Side-chain choices for an antibody Fv against a bacterial endonuclease domain

An aspartate on a helix, its charge set among hydrophobic neighbours, marks the centre of this binding site. The target is an endonuclease domain-containing protein from Alphaproteobacteria, and the binder is an antibody Fv. All structures and outcomes here come from computed predictions, not from measurements.

Target sequence: MTPQEVELWVQLKYLNRHGHHFRRQVAIDGYIVDFAEFGQKLIIEVDGSQHGFAKGEASDRIRDAYFFEAGFRVLRFWNNEVDRNMDGVFDTVLAALPPSGAPGSRPGSPPSPQRGKD

Starting binder: VH: QVQLVQSGAEVKKPGASVKVSCKASGYTFTDYYMHWVRQAPGQGLEWMGYIRTYLGKGKYHQNFKDRVTMTRDTSISTAYMELSRLRSDDTAVYYCARSLEQSNPFKGMAYWGQGTTVTVSS VL: DIVMSQSPSSLSASVGDRVTITCKSSQSIYNYNRGQNLLAWYQQKPGKSPKLLIYWASTRASGVPDRFSGSGSGTDFTLTISSLQPEDFATYYCQQSFNGYTFGQGTKLEIK

A model of the two together, with the target as the first chain:
């Protein structure tokens, strides 16, 4: 886990105290994603560069198409965004979620997750 | 009909504090961010910060972060801005403004209070 | 801080004129996740609160006449009023909502 992923995880744990269920290093059908919230089908990725670098571009398109077909939304942030604009990252994540409510006011439990190796 | 009604004008001496209130009506208070913006006489608009009303967690512009506190009381749908250690150049009209879009600040500020004049003079 | 620079500081124009006001940010204000440039334009008349005209660089807010249009991307943005009306004489501000939510210094539009 990179320092930027550690810092973002602190923010996502705060959201978990407000009725969300973010998990880290989640396996989804042979892909590992940095963070996921299954109830809202939201994936969050933190990248070290704008493009994930050359070899991954076609694979990234296939991966993104897979998640789109599965009903997931993918938010991507670069390490420098997390370092320099965590409030903007946090607000972008919040904008992708329903307004928070009391514990137990969210629809159902999270779907059965594919567990990450922590 | 969204409405933001601010507290009345204030006259303060340098070194004092001021707390401006902004009472919201016509919408679900906790669904939208509340910004604070000030305008010195004859000058432009200056963003001071916002509060995420459902969390109670604010973000402040660097120029104010050691002197400003933004809070809210969800039971009466009211946001507050407190500015401490006032100087004469804090003389301005202070506005509250609600974000356009629910749960984020990215479409700007659609609804504005009437403004609160704060005068700081010795 | 993202600095927003407006040009000109003031201008005089006549009813019916086409005017443009520019706004330049010190860095890109494009948000990848929204696919939008996070720039807003406001109109303010003396003694009144600001009014939102444009958000996301080019989207008119509800109730804003079509003569107001916004354009631009990255760091360079323009507000255009295609045919000035008497009620358009005001001060105009750009604002970024990418980080720090800073305003431009304003452009005063006066009747000639």
């Amino acid at each position: 886990m990179t320092p930027q992923e550690v810092e973002l995880w602190v923010q996502l744990k705060y959201l978990n105290r407000h009725g969300h269920h973010f998990r880290r290093q989640v396996a989804i059908d042979g892909y590992i994603v940095d963070f996921a919230e299954f109830g809202q089908k939201l994936i969050i990725e933190v990248d070290g560069s704008q493009h994930g670098f050359a070899k991954g571009e076609a694979s990234d398109r296939i991966r993104d198409a897979y998640f789109f077909e599965a009903g997931f939304r993918v938010l991507r942030f670069w390490n420098n965004e997390v370092d320099r604009n965590m409030d903007g990252v946090f607000d972008t994540v919040l904008a992708a979620l329903p307004p928070s409510g009391a514990p137990g006011s969210r629809p159902g439990s999270p779907p059965s997750p594919q567990r990450g190796k922590d | 009909q969204v409405q933001l009604v601010q507290s009345g004008a204030e006259v303060k001496k340098p070194g004092a504090s001021v707390k401006v209130s902004c009472k919201a009506s016509g919408y679900t208070f906790t669904d939208y961010y509340m910004h604070w913006v000030r305008q010195a006489p004859g000058q432009g608009l200056e963003w001071m910060g916002y509060i995420r009303t459902y969390l109670g967690k604010g973000k402040y512009h660097q120029n104010f972060k050691d002197r400003v506190t933004m809070t809210r009381d969800t039971s009466i749908s009211t946001a507050y801005m407190e500015l401490s250690r006032l100087r004469s150049d804090d003389t301005a009209v202070y506005y509250c403004a609600r974000s356009l879009e629910q749960s984020n600040p990215f479409k700007g500020m659609a609804y504005w209070g009437q403004g609160t004049t704060v005068t700081v003079s010795s | 801080d993202i600095v927003m620079s407006q040009s000109p500081s003031s201008l005089s124009a006549s009813v019916g004129d086409r005017v443009t006001i520019t706004c330049k940010s010190s860095q890109s204000i494009y948000n990848y996740n929204r696919g939008q440039n996070l720039l807003a334009w406001y109109q303010q008349k003396p003694g009144k609160s600001p009014k939102l005209l444009i958000y996301w660089a080019s989207t008119r807010a509800s109730g804003v006449p079509d003569r107001f249009s916004g354009s631009g991307s990255g760091t360079d943005f323009t507000l255009t009023i295609s045919s000035l009306q008497p009620e358009d004489f005001a001060t105009y501000y750009c604002q970024q909502s990418f980080n720090g939510y800073t305003f431009g210094q304003g452009t005063k539009l006066e009747i000639k």

Binder residues are labelled HC (heavy chain) or LC (light chain), and unlabelled residues belong to the target. Numbering runs sequentially along each chain. The central aspartate is Asp91. Each variant is compared with the template, the best design so far, which is initially the starting binder.

We begin with HC L55N and LC Y32I. The leucine, in CDR-H2, nestles among Tyr14, His18, Phe90 and Leu94, while the tyrosine, in CDR-L1, rests on Trp78. What follows is a large predicted impairment of binding. No reliable pose emerges. Lost hydrophobic packing is a plausible cause, but neither mutation can be singled out.

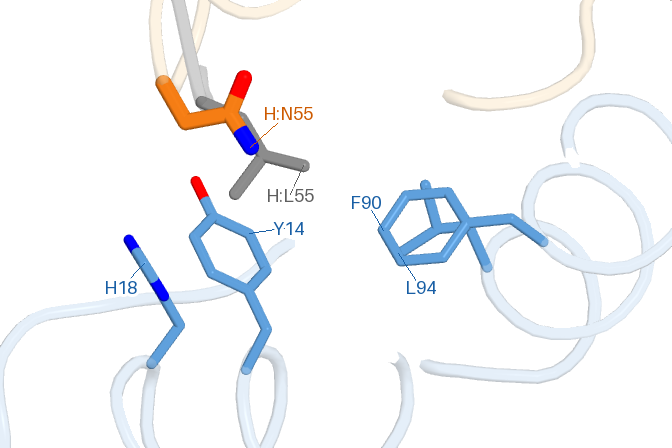
HC L55N is overlaid on the template's pose near target Tyr14, His18, Phe90 and Leu94, with the old side chain gray, the new one orange and the target blue. Only one of the repeated predictions is pictured each time, with dashes for its possible hydrogen bonds; only those that persist from model to model count as bonds in the text.

Next come HC Y33H, HC R52N and LC Y32W. HC Tyr33 hydrogen-bonds to Asp91, HC Arg52 forms salt bridges with Asp87 and Asp91, and LC Tyr32 meets Trp78. In the prediction, this combination seems to hurt binding badly. The binder cannot be placed with confidence, perhaps because the aspartates lose polar partners.

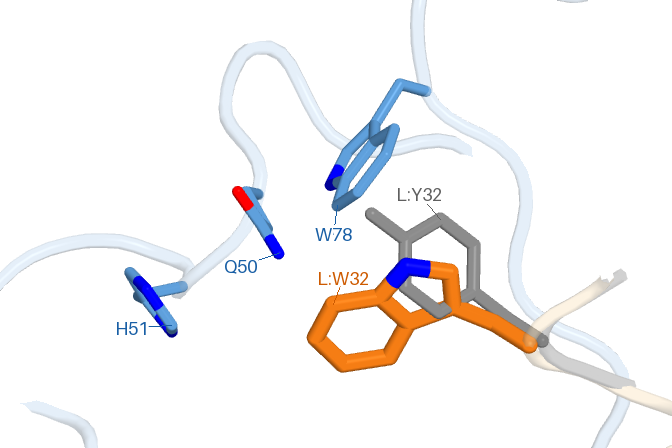
LC Y32W is overlaid near target Gln50, His51 and Trp78.

Consider HC F106R with LC Y101Q. The phenylalanine, in CDR-H3, lies against Asp91 and Thr92, and the tyrosine, in CDR-L3, grazes Asp91. Against the template, the computed result is far worse. Arginine beside an aspartate looks attractive, but there is no dependable structure to show what either new residue does.

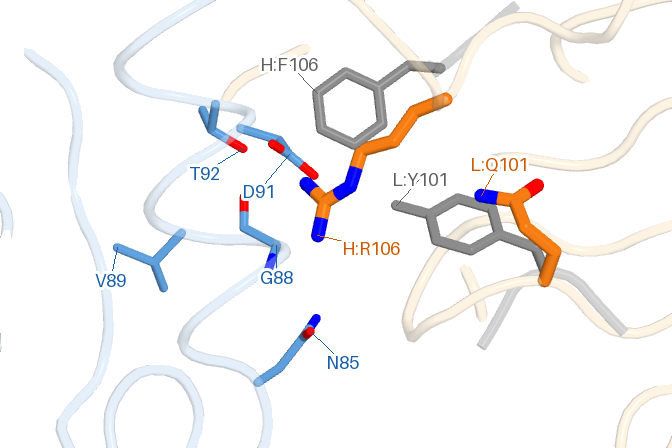
HC F106R and LC Y101Q are overlaid near target Gly88, Asp91 and Thr92.

Another variant combines HC Y50E, HC R52N and LC N33Y. HC Tyr50 and HC Arg52 both engage Asp91, while LC Asn33 hydrogen-bonds to the Arg76 backbone. This variant is predicted to be much the weaker binder. Its pose is uncertain, although adding an acid and removing a base beside the target's aspartates would plausibly cause repulsion.

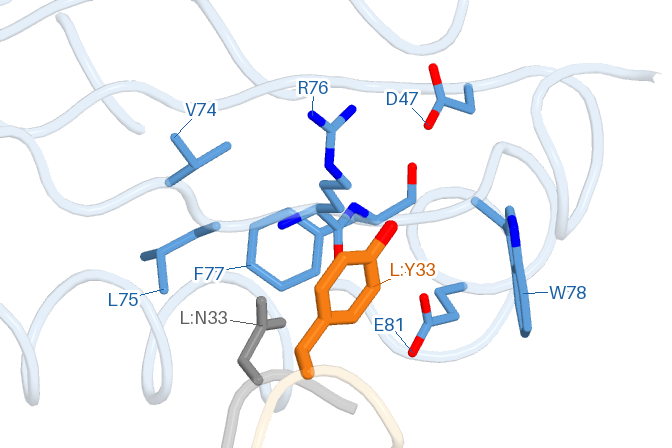
LC N33Y is overlaid near target Leu75, Arg76 and Phe77.

Now take HC Y33V, HC N104L and LC Y32W, whose original residues touch Asp91, Ala95 and Trp78, respectively. The modelled consequence is severely impaired binding, again without a trustworthy pose. Valine cannot supply the tyrosine's hydrogen bond to Asp91, which may contribute.

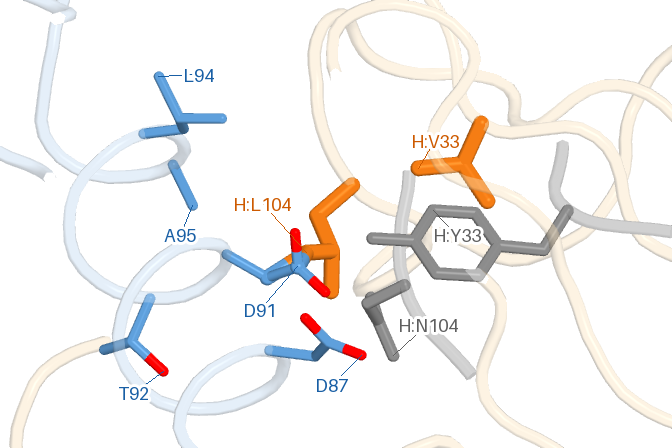
HC N104L and HC Y33V appear with target Asp91, Leu94 and Ala95.

HC S103Q lengthens a CDR-H3 serine that only brushes Leu94, Ala95 and Pro99. This mutation seems to help predicted binding greatly. Glutamine packs against Leu94 and Pro99, where the helix gives way to a loop, and LC Tyr32 gains contact with Arg76. The longer side chain probably spans a gap that serine leaves open. This variant becomes the template.

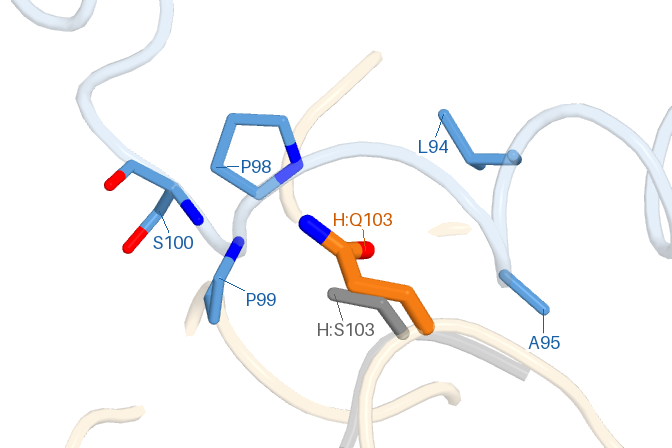
HC S103Q appears with target Leu94, Ala95 and Pro99.

LC N99D puts a charge on a CDR-L3 residue that lies against Asn85. The computed result is about equivalent, so the template stays. Aspartate keeps that contact, suggesting that similar shape suffices here, although LC Tyr32 leaves Arg76.

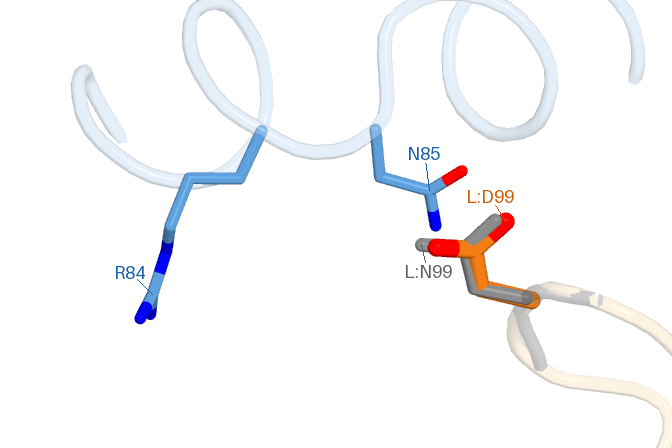
LC N99D appears with target Arg84 and Asn85.

LC N31Y enlarges a CDR-L1 asparagine that scarcely reaches Thr92. The variant is expected to bind about as well as the template and is not kept. Tyrosine hydrogen-bonds to Glu81 and Thr92, but the binder shifts. CDR-H2 gains contacts, while HC Phe106 loses Thr92 and LC Asn33 loses Leu75. Gains and losses apparently cancel.

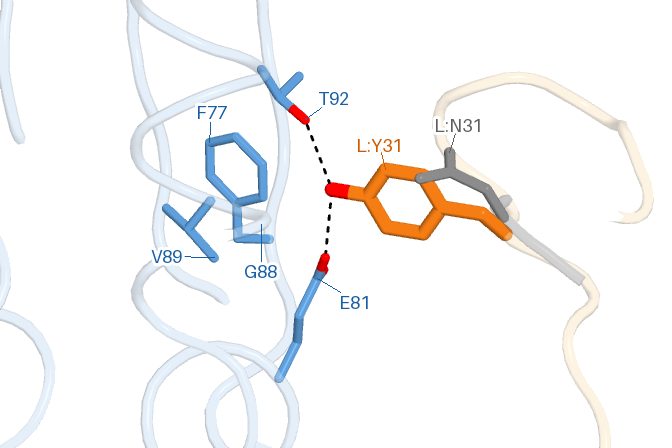
LC N31Y appears in the variant's pose with target Glu81 and Thr92.

LC N33Y alone replaces the asparagine that fits against Leu75 and Thr92 and bonds to the Arg76 backbone. A large drop in predicted binding follows. Tyrosine packs against Arg76 and Phe77 and bonds to their backbones, but gives up Leu75 and Thr92, and LC Tyr32 loses Arg76. The compact original fit probably matters more than the new bonding.

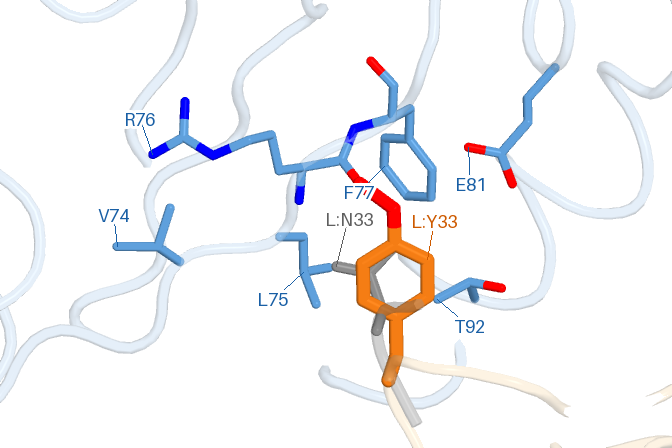
LC N33Y appears with target Leu75, Arg76, Phe77 and Thr92.

HC Y54V, HC N104S and LC Y32R replace residues resting on Ser100, Ala95 and Arg76, respectively. Together they seem to help modelled binding, and all enter the template. The arginine forms a salt bridge with Asp47 and lies along Arg76 and Trp78. The smaller HC residues make little contact, while HC Gln103 gains hydrogen bonds to the backbones of Leu94 and Leu97. Either the charge pairing or extra room for the glutamine could explain the gain.

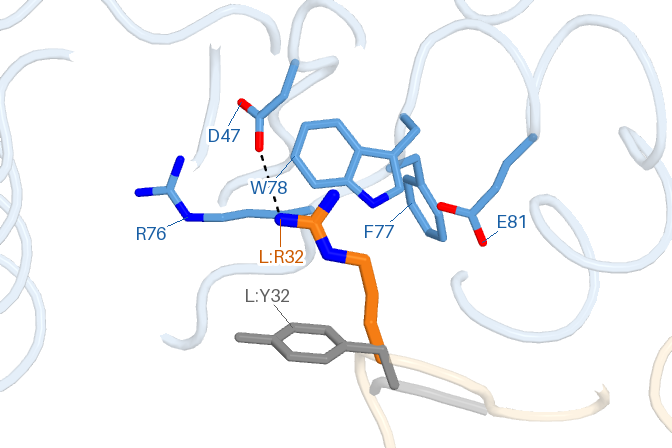
LC Y32R appears with target Asp47, Arg76 and Trp78.

Now LC N31Y is paired with LC R34F. In this template the asparagine hydrogen-bonds to Thr92, and the arginine skims Ala95. The prediction comes out better, and both mutations are carried forward. Both rings pack against Thr92, the tyrosine preserves the hydrogen bond, and HC Lys59 trades its Asp87 salt bridge for a hydrogen bond to Asn85. Covering the threonine probably helps. LC N31Y alone is neutral on an earlier template, but that different setting prevents us from crediting phenylalanine alone.

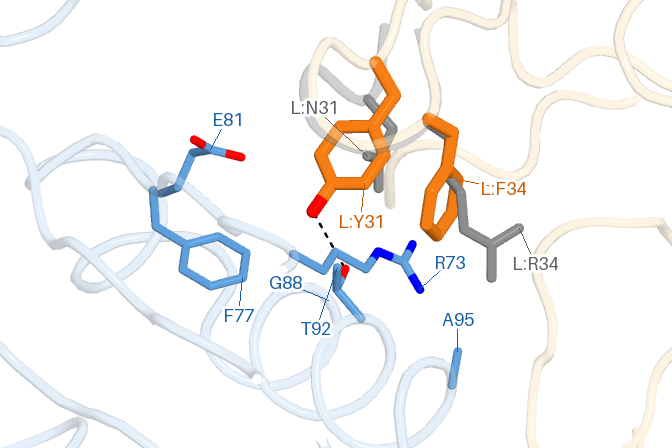
LC N31Y and LC R34F appear with target Glu81, Thr92 and Ala95.

HC L55Y and LC N33L alter the leucine against Tyr14, His18 and Phe90 and the asparagine bonded to the Arg76 backbone. This variant is predicted to be the weaker binder. The pose moves, HC Tyr55 reaches Leu15 and Leu94 but misses Phe90, and LC Leu33 touches Phe77. LC Arg32 also switches from Asp47 to Glu81. A leucine side chain cannot hydrogen-bond to the strand, which may account for part of the loss.

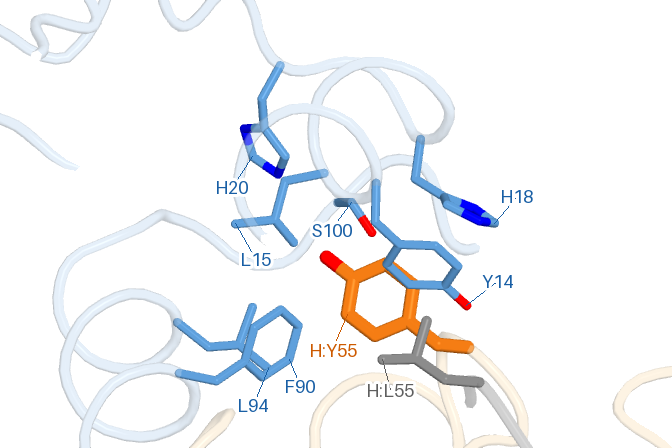
HC L55Y appears with target Tyr14, Leu15, His18, Phe90 and Leu94.

Take HC V54S, HC F106R and LC Y31Q together. The valine grazes Ser100, the phenylalanine covers Asp91 and Thr92, and the tyrosine bonds to Thr92. The expected effect is impaired binding. In a shifted pose, arginine pairs with Asp91 and bonds to the Gly88 backbone, while glutamine hardly reaches Thr92. The new salt bridge apparently cannot repay the lost aromatic packing.

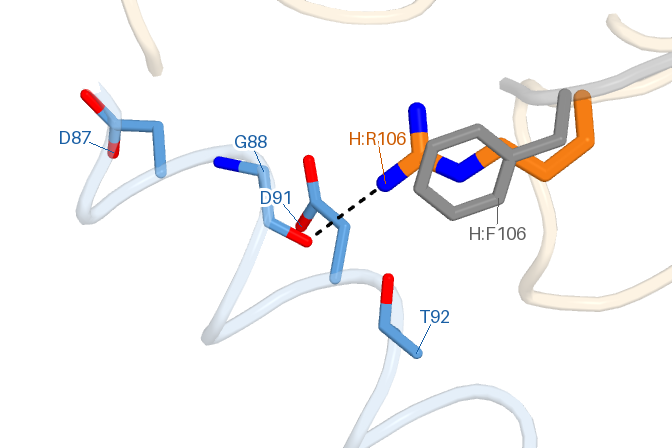
HC F106R appears with target Gly88, Asp91 and Thr92.

HC V54S by itself changes the valine at the edge of Ser100. It seems not to matter for predicted binding, and valine stays. Serine makes no lasting contact, so the preceding loss probably comes from one or both of the aromatic replacements.

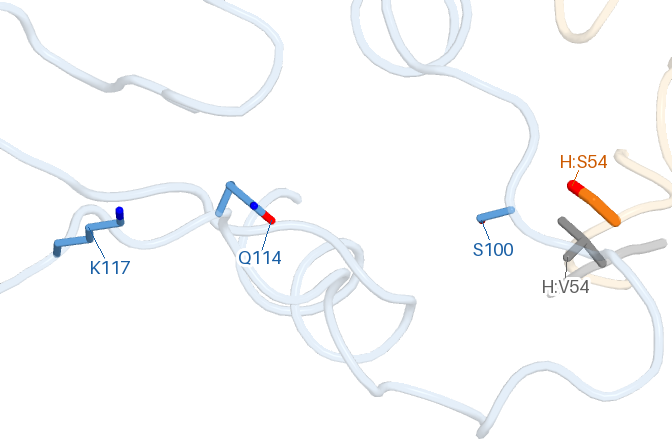
HC V54S appears with target Ser100, Gln114 and Lys117.

HC F106T exchanges the ring over Asp91 and Thr92 for a small polar side chain. Relative to the template, computed binding is worse. Threonine finds no stable contact and the binder shifts, suggesting that the ring helps seat CDR-H3 on the helix.

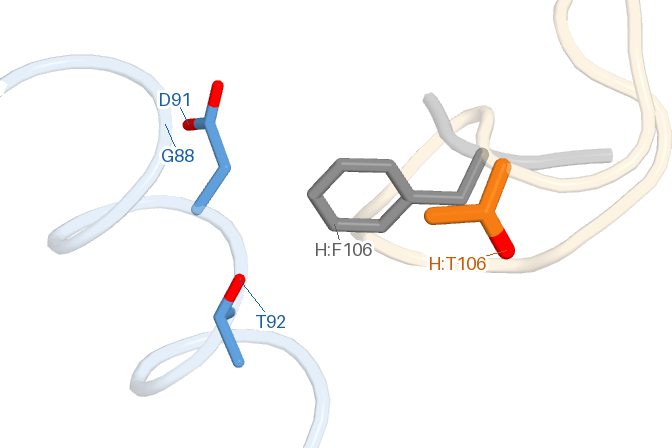
HC F106T appears with target Gly88, Asp91 and Thr92.

The best design overall carries HC Y54V, HC S103Q, HC N104S, LC N31Y, LC Y32R and LC R34F. Its interface is confidently modelled, and it is predicted to bind far better than the start.

Final binder: VH: QVQLVQSGAEVKKPGASVKVSCKASGYTFTDYYMHWVRQAPGQGLEWMGYIRTVLGKGKYHQNFKDRVTMTRDTSISTAYMELSRLRSDDTAVYYCARSLEQQSPFKGMAYWGQGTTVTVSS VL: DIVMSQSPSSLSASVGDRVTITCKSSQSIYYRNFGQNLLAWYQQKPGKSPKLLIYWASTRASGVPDRFSGSGSGTDFTLTISSLQPEDFATYYCQQSFNGYTFGQGTKLEIK

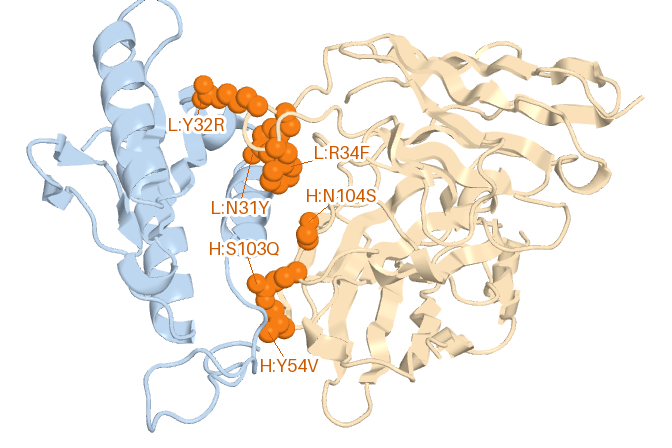
The whole final complex shows the target in pale blue and the binder in pale orange, with side chains that differ from the start as orange spheres.

The predictions favor surrounding Asp91 with hydrogen-bond donors and positive charge, supplied by HC Tyr33, HC Tyr50 and HC Arg52, and placing hydrophobic HC Leu55 against Tyr14 and Phe90. These preferences are inferred from combined mutations, as are those for LC Arg32 near Asp47 and the rings of LC Tyr31 and LC Phe34 on Thr92. Single mutations give firmer support to the long, polar HC Gln103 at the helix end, the aromatic HC Phe106 over the helix, and the compact amide of LC Asn33 at the strand. HC Val54 and LC Asn99 tolerate the modest changes tried. The predictions argue against stripping the aspartates of their partners, putting bulkier residues in place of LC Asn33, or trading HC Phe106 for a small or charged side chain.